Design review of an antibody Fv against Aliivibrio TraF

The starting design is an antibody Fv that sits across a largely helical, acidic surface of the conjugal transfer protein TraF from Aliivibrio. Every structure and binding outcome described here is computed rather than measured.

Target sequence: PEGPQGPEGPQGPEGPSGPDESAILDDMNDSLNDMASEISQGGLTPSEIDDMQAELDDMQTELDALPDSPEKAGVQEDIDELNNFLEDLES

Starting design: VH: EVQLVQSGAEVKKPGESLKISCKGSGYTFKYDASGWVRQMPGKGLEWMGDIGSLLGRITYSEKFKVQVTISADKSISTAYLQWSSLKASDTAMYYCARSTLDEDIYTYNDFDYWGQGTLVTVSS VL: DIVMTQTPLSLSVTPGQPASISCRSSQSVLNSKGINFLHWYLQKPGQSPQLLIYKASNRFSGVPDRFSGSGSGTDFTLKISRVEAEDVGVYYCSQNVGGTTTFGQGTKVEIK

Predicted structure:
């Protein structure tokens, strides 16, 4: 049986993510780890860089819709780091 | 001018803990990865694991995964290898190595810089 | 793990003569982009290893052109067209196609 999900009022405590948000954040972490692994192999083409940047943009949109949490902050840091890397490659 | 300087030789007894270090200096693209390689006396090279500079991800050799811990402190460009309980069979030379990005062709050179090695001797 | 097998394990060469070292992997080291994640290192006596060839055939900066690498998939060769005294040491191949690295056993090259 699922615990109470759905939107809570804006006054709820800033605690760890709920179960549904945690699963989404885990999927994002998996995608970020996969991307980092692919980058570490090198040989990225401009098309691959564009695709990765698009994937990070989509992830950012989905992340922005989630309530604040320490897990969300961690994913944000990882998105930022990969974006910085991809921008450095293009310059 | 990329230089990797490892901490000095260690003489330890079985059961003791140890953390050795590898400090990098010189101008490099900031996204290099650091690895650790063991060479037992008179033997060849064995990869132990590495830690990437992106997202801090660590990959271990299955052989070493439960025997050592790899870590890094990016603020001082230093990678670490540590044991919680040394065994006599840990006696070996330990090298750190870095894979740097070749900015001209945007691919990684694999282990293009190596430290001088840290000799660890574990004996009763 | 992908096993890397070098032959010969020891090689004695007259100065100025060519040398050839074979490296064979138990599984392909060619990735989905067609890149061979096969690398060659030299460890001179008393020194740390140094990179010679990366990704099968690319000479690392400062490596003399008498060193060349070739091969694909599972069979690779390092050639030294004219062996010099400074080339003595142990040569290792390695692969890291899947994110974990394995080394060959090494080939000791000596001057005869």
């Amino acid at each position: 049986p699922e615990g109470p999900q759905g939107p809570e009022g804006p006054q709820g405590p800033e605690g760890p993510s709920g179960p549904d948000e945690s699963a989404i954040l885990d999927d994002m972490n998996d995608s970020l780890n996969d991307m980092a692994s692919e980058i570490s192999q090198g040989g990225l083409t401009p098309s691959e860089i564009d695709d990765m940047q698009a994937e990070l943009d989509d992830m950012q949109t989905e992340l922005d819709a989630l309530p604040d949490s320490p897990e969300k902050a961690g994913v944000q840091e990882d998105i930022d780091e990969l974006n910085n890397f991809l921008e450095d490659l293009e310059s | 001018e990329v230089q990797l300087v490892q901490s000095g030789a260690e003489v330890k007894k079985p059961g003791e803990s140890l953390k050795i270090s590898c400090k990098g200096s010189g101008y490099t693209f900031k996204y290099d990865a650091s690895g650790w390689v063991r060479q037992m006396p008179g033997k060849g090279l064995e990869w132990m694991g590495d830690i990437g500079s992106l997202l801090g991800r660590i990959t271990y050799s299955e052989k070493f995964k439960v025997q050592v811990t790899i870590s890094a402190d990016k603020s001082i460009s230093t990678a670490y290898l540590q044991w919680s309980s040394l065994k006599a069979s840990d006696t070996a030379m330990y090298y750190c190595a870095r894979s740097t990005l070749d900015e001209d062709i945007y691919t990684y050179n694999d282990f293009d810089y190596w430290g001088q090695g840290t000799l660890v001797t574990v004996s009763s | 793990d992908i096993v890397m097998t070098q032959t010969p394990l020891s090689l004695s060469v007259t100065p100025g003569q060519p040398a050839s070292i074979s490296c064979r992997s138990s599984q392909s080291v060619l990735n989905s982009k067609g890149i061979n994640f096969l690398h060659w290192y030299l460890q001179k006596p008393g020194q740390s290893p140094q990179l010679l060839i990366y990704k099968a055939s690319n000479r690392f900066s400062g490596v003399p052109d008498r060193f060349s690498g070739s091969g694909s998939g599972t069979d690779f060769t390092l050639k030294i067209s004219r062996v010099e005294a400074e080339d003595v040491g142990v040569y290792y191949c390695s692969q890291n196609v899947g994110g974990t690295t394995t080394f060959g056993q090494g080939t000791k090259v000596e001057i005869k």

Numbering is sequential along each chain. Binder residues are marked VH or VL, and unmarked residues belong to the target.

In CDR-H2, VH L54 and VH L55 cover a patch that includes target L32, A36, I39, L82 and F85, with VH Y31 alongside on F85 and D88. Around them, salt bridges join VH K30 to D88, VH R57 to D78, VH K74 to E81 and VL K33 to E48. CDR-H3 meets the target loop at G43. Each candidate is built on and compared with the reference, the best design so far.

The first candidate is VH Y31F + VH L54N + VL K33N + VL K55S. In the reference, the tyrosine hydrogen-bonds to D88, the leucine lies against I39, E81, L82 and F85, VL K33 holds G43 and E48, and VL K55 grazes Q41. Compared with the reference, this binder shows a large loss of predicted affinity. It has no reliable pose, but losing hydrophobic cover and polar anchors together is a plausible cause.

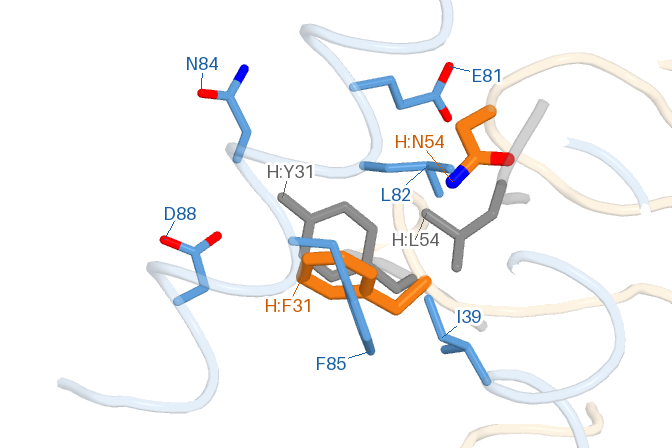
VH Y31F and VH L54N, overlaid on the reference pose near I39, L82, F85 and D88, with old side chains gray, new ones orange and target residues blue. Throughout, dashed lines are the polar contacts of just the one model drawn; the text follows the consensus of the predictions, so the two can differ.

VH Y31W + VH Y108R + VL N31R + VL V97I replaces the tyrosine on F85 and D88, a CDR-H3 tyrosine skimming I39, S40 and F85, and VL residues at the edge of Q41. Predicted binding is reduced. The model settles on no clear placement; one possible reason is that arginine brings charge too close to hydrophobic I39 and F85.

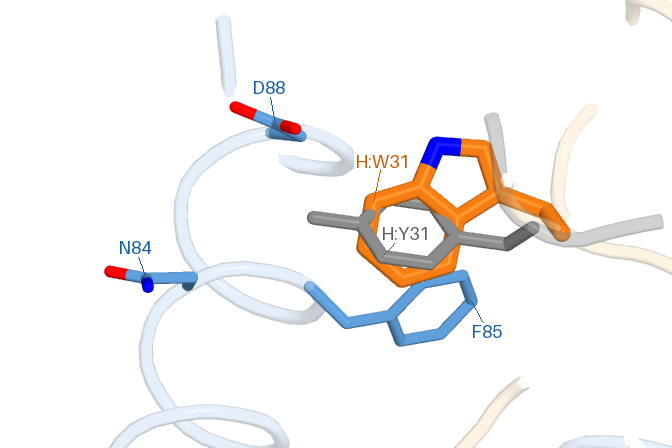
VH Y31W beside target N84, F85 and D88.

VH L54W + VH Y106K + VL F37Q changes the leucine on the hydrophobic patch, the tyrosine contacting G43 and L89, and the phenylalanine against Q41. The prediction is a steep decline from the reference. Without a dependable pose, contacts cannot show which mutation is responsible.

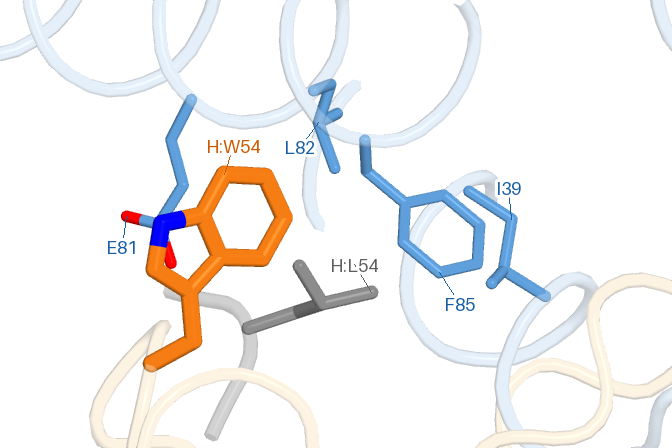
VH L54W, overlaid on the reference pose among target I39, E81, L82 and F85.

VH L54W alone enlarges the side chain resting on I39, E81, L82 and F85. Modelled binding is lower, and the pose is uncertain. Tryptophan seems to fit poorly in these surroundings, though the previous candidate's larger loss suggests that its other mutations added harm.

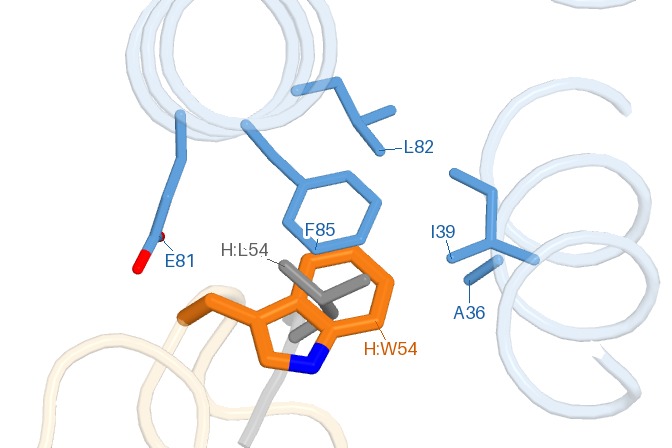
VH L54W with target A36, I39, E81, L82 and F85.

VH G52F + VH L54W + VH Y106K alters a CDR-H2 glycine with no lasting contact, along with the same leucine and the tyrosine at G43 and L89. The change increases predicted affinity, and this candidate becomes the reference. VH F52 now covers A36 and S40, VH W54 lies on E81, L82 and F85, and VH K106 keeps the tyrosine's contacts. VH R57 gains N29 and L32, while VH L55 releases L32 and E81. The phenyl ring may fill space over the small target side chains and seat the loop so that tryptophan fits, although VH G52F is never tested alone.

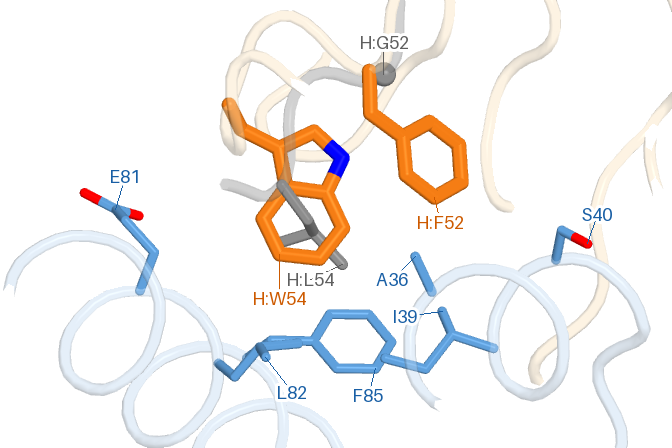
VH L54W and VH G52F near target A36, S40, L82 and F85, with the old binder overlaid on the new pose.

VH R57H + VH T107H + VL I35H replaces the arginine engaging N29, L32, N33 and D78, plus residues that brush Q41. Against the reference, the binder shows a loss of computed affinity. VH H57 rests on A36 and S37, VH H107 meets G42, and VL H35 makes no lasting contact. Shorter and mostly uncharged, histidine reproduces neither the arginine's hydrogen bonds nor its salt bridge, which probably outweighs new packing elsewhere.

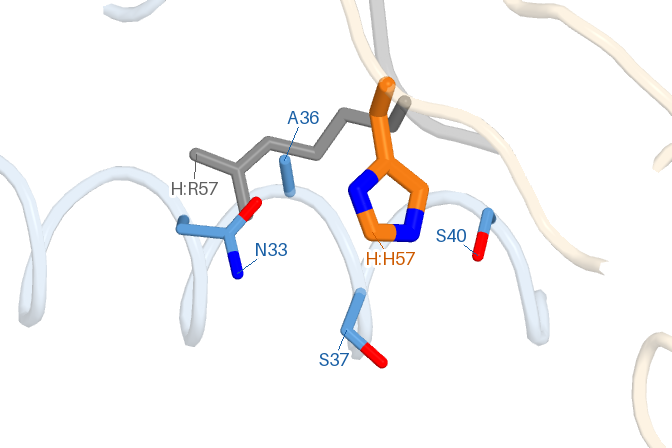
VH R57H near target N33, A36 and S37, with the old binder overlaid on the new pose.

VH F52W + VH W54N + VH L55N + VL K33T changes the CDR-H2 residues spanning A36, S40, D78, E81, L82 and F85, and the lysine at G43 and E48. Binding is predicted to be greatly reduced. No trustworthy pose emerges. Small polar asparagines would likely leave the hydrophobic patch poorly covered, and threonine cannot form a salt bridge.

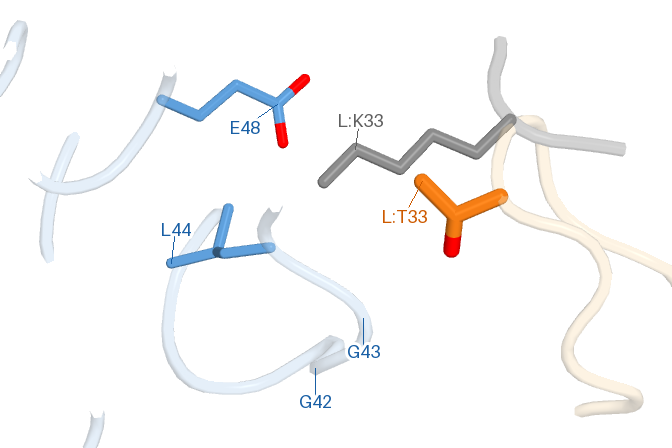
VL K33T beside target G42, G43, L44 and E48.

VH Y31N + VH F52V + VH R57S + VH Y108R exchanges the rings lying on F85, A36, I39 and S40, and the arginine paired with D78. Expected affinity falls far below the reference. The placement is unresolved, but stripping so much aromatic surface along with a salt bridge could explain the drop.

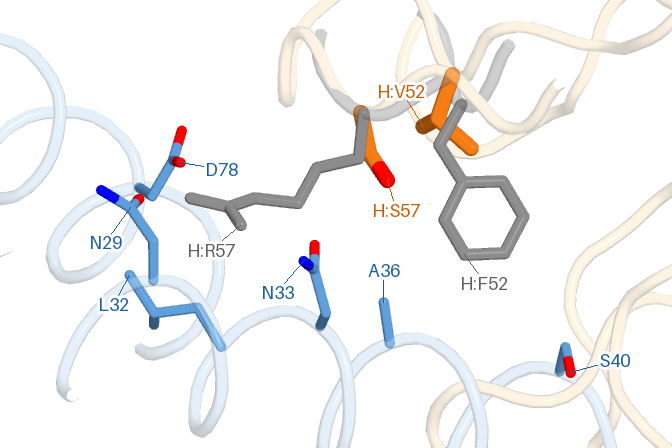
VH R57S and VH F52V, overlaid on the reference pose near target N29, N33, A36, S40 and D78.

VL G98Q adds a side chain at a CDR-L3 position with no stable target contact. Predicted binding is about steady, and the mutation is not kept. The glutamine only grazes Q41, apparently too lightly to matter.

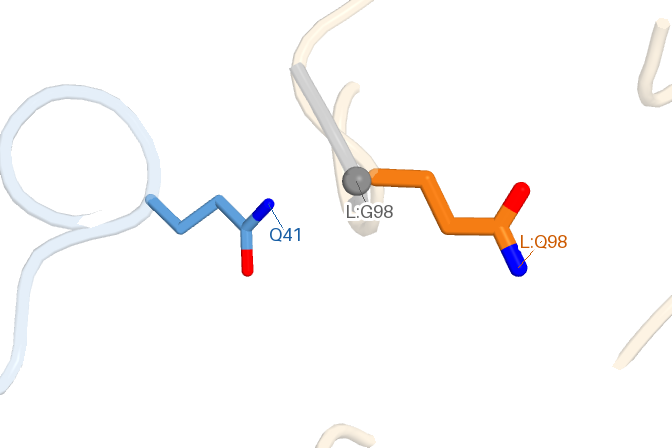
VL G98Q near target Q41, with the old binder overlaid on the new pose.

VH K106A trims the lysine that contacts G43 and L89. The change does not appreciably alter modelled affinity, so the reference stands. Alanine loses the hydrogen bond to the L89 backbone but still touches that residue and keeps the backbone-to-backbone bond with G43, while VH L101 gains contact with F85. This position seems to depend more on its main chain than on side-chain length.

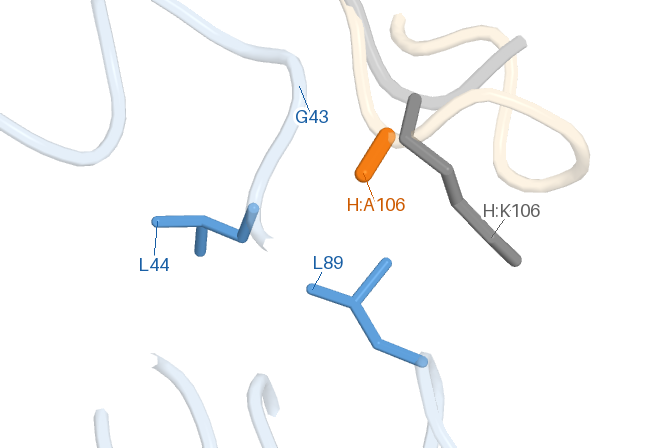
VH K106A with target G43, L44 and L89.

VH A33I enlarges a CDR-H1 alanine that has no consistent contact. Compared with the reference, this binder shows a gain in predicted affinity and takes its place. The isoleucine reaches S40, probably filling a gap beside VH F52 and VH Y108, which lie on the same serine.

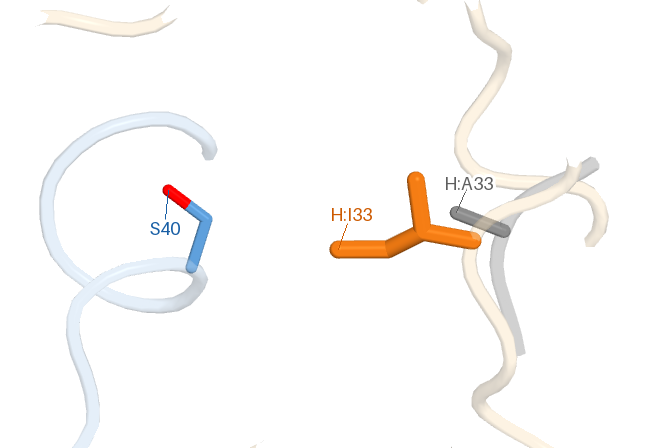
VH A33I beside target S40.

VH T107S removes a methyl group from a CDR-H3 residue skimming G42 and G43. Computed binding is essentially unchanged, and the threonine stays. Serine settles against G42, suggesting that either small side chain suits this glycine turn.

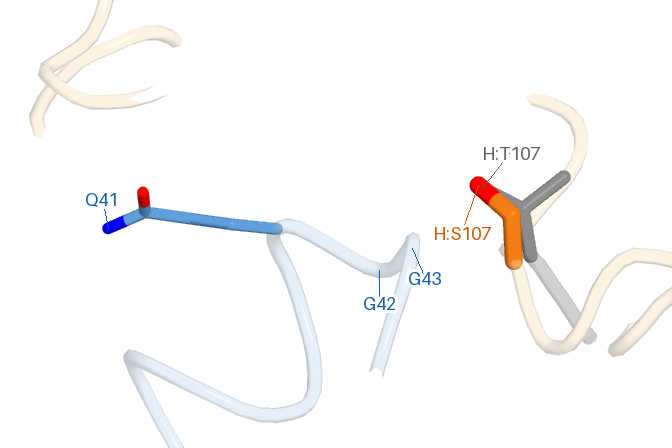
VH T107S alongside target Q41, G42 and G43.

VH Y31A + VH R57Y + VH L101V + VH Y108F alters the tyrosine on F85 and D88, the arginine linking N29, N33 and D78, a leucine near F85 and L89, and the tyrosine on I39 and S40. The prediction is a large decline from the reference. No pose is well supported; the likeliest costs are the missing ring at VH 31 and the missing charge at VH 57.

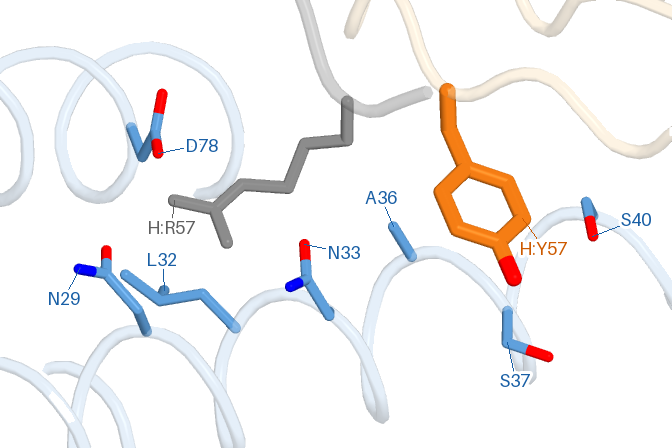
VH R57Y among target N29, L32, N33 and D78.

VH Y31I + VH I33T + VH L55R + VL K33R changes residues that contact, respectively, F85 and D88, S40, D78 and L82, and G43 and E48. Predicted binding is much lower. VH R55 bonds to N29, N33 and D78, and VL R33 pairs with E38 and E48. However, VH R57 loses N29, VH W54 slides off F85, VH I31 lacks the bond to D88, and VH T33 hardly reaches S40. New salt bridges apparently cannot compensate for a displaced hydrophobic core.

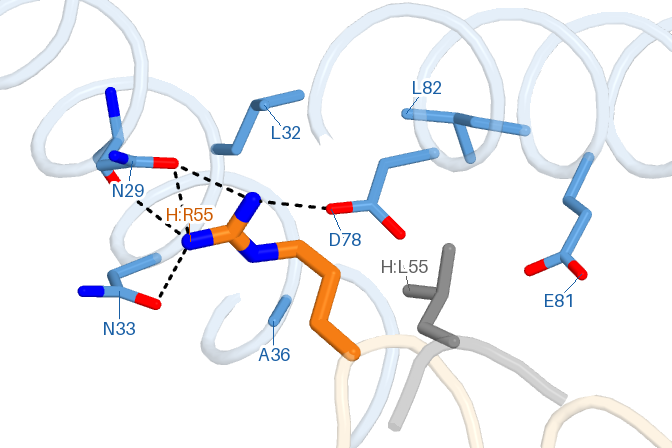
VH L55R with target N29, L32, N33, D78 and L82.

VH W54R + VH R57T + VL K33R replaces the tryptophan on E81, L82 and F85, the arginine at N29, N33 and D78, and the lysine at G43 and E48. The change sharply decreases expected affinity and leaves no reliable pose. Although the target is acidic, a charge over L82 and F85 is probably costly, and threonine is unlikely to span the old arginine's partners.

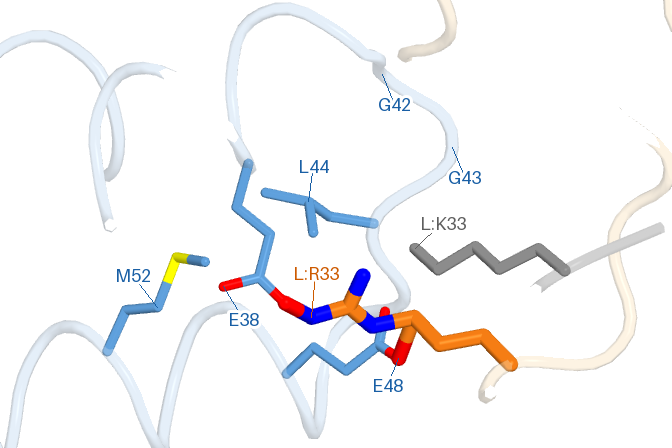
VL K33R near target E38, G43 and E48.

VH F29L + VH T107S + VL G98Q + VL G99D alters the threonine skimming G42 and G43 and otherwise only residues without steady contacts. Predicted binding is improved, and all these mutations are kept. VL D99 hydrogen-bonds to S37 and the VL V97 backbone bonds to Q41, though VH I33 loses its packing on S40. VH S107 stays marginal, while VH L29 and VL Q98 make no lasting contact. Since VH T107S and VL G98Q were each neutral earlier, the aspartate is a plausible contributor, but VH F29L or a combined effect cannot be excluded.

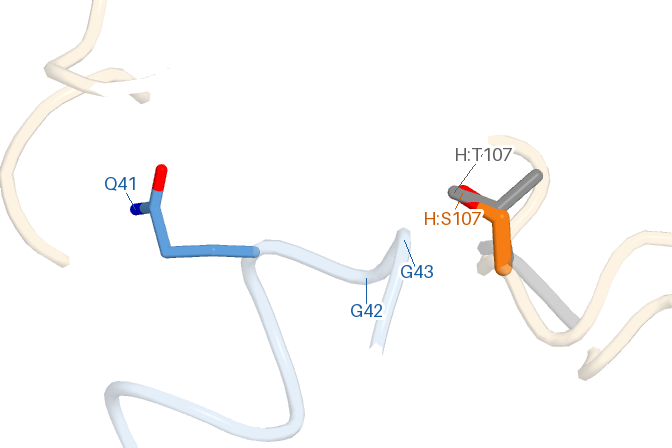
VH T107S next to target Q41, G42 and G43.

This candidate is the best overall and is predicted to bind far better than the starting design, with a confidently modelled interface. It carries VH F29L + VH A33I + VH G52F + VH L54W + VH Y106K + VH T107S + VL G98Q + VL G99D.

Final design: VH: EVQLVQSGAEVKKPGESLKISCKGSGYTLKYDISGWVRQMPGKGLEWMGDIFSWLGRITYSEKFKVQVTISADKSISTAYLQWSSLKASDTAMYYCARSTLDEDIKSYNDFDYWGQGTLVTVSS VL: DIVMTQTPLSLSVTPGQPASISCRSSQSVLNSKGINFLHWYLQKPGQSPQLLIYKASNRFSGVPDRFSGSGSGTDFTLKISRVEAEDVGVYYCSQNVQDTTTFGQGTKVEIK

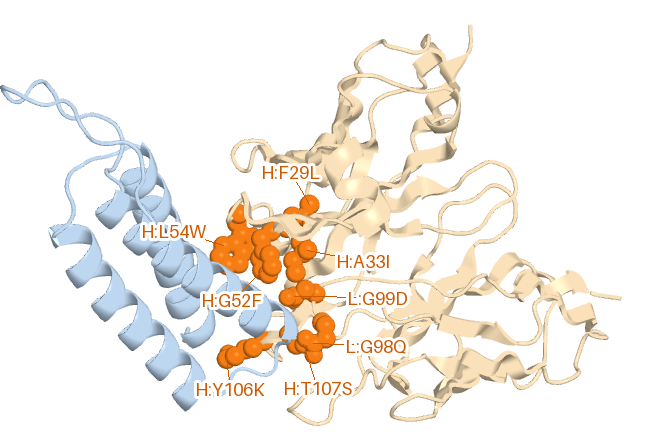
The final complex, with the target pale blue, the binder pale orange and side chains that differ from the start as orange spheres.

The predictions favor a hydrophobic, largely aromatic center on this acidic target: VH F52 over A36 and S40, VH W54 and VH L55 around L82, VH Y31 and VH L101 on F85, and VH Y108 on I39 and S40. Tryptophan at VH 54 is favored only in designs that also have phenylalanine at VH 52. Isoleucine is preferred to alanine at VH 33, although its contact does not persist.

Around that center, the favored designs keep long, positive side chains: VH R57 for N29, N33 and D78, VH K30 for D88, VH K74 for E77 and E81, and VL K33 for E48. They also offer hydrogen bonds to S37 from VL D99, to Q41 from VL N31 and the VL V97 backbone, and to G43 from the VH 106 backbone. VH 106, VH 107 and VL 98 tolerate some variation. The changes to avoid are polar or charged residues at VH 54 and VH 55, and replacements for VH Y31, VH R57, VH Y108 or VL K33, bearing in mind that each warning comes from candidates with several mutations.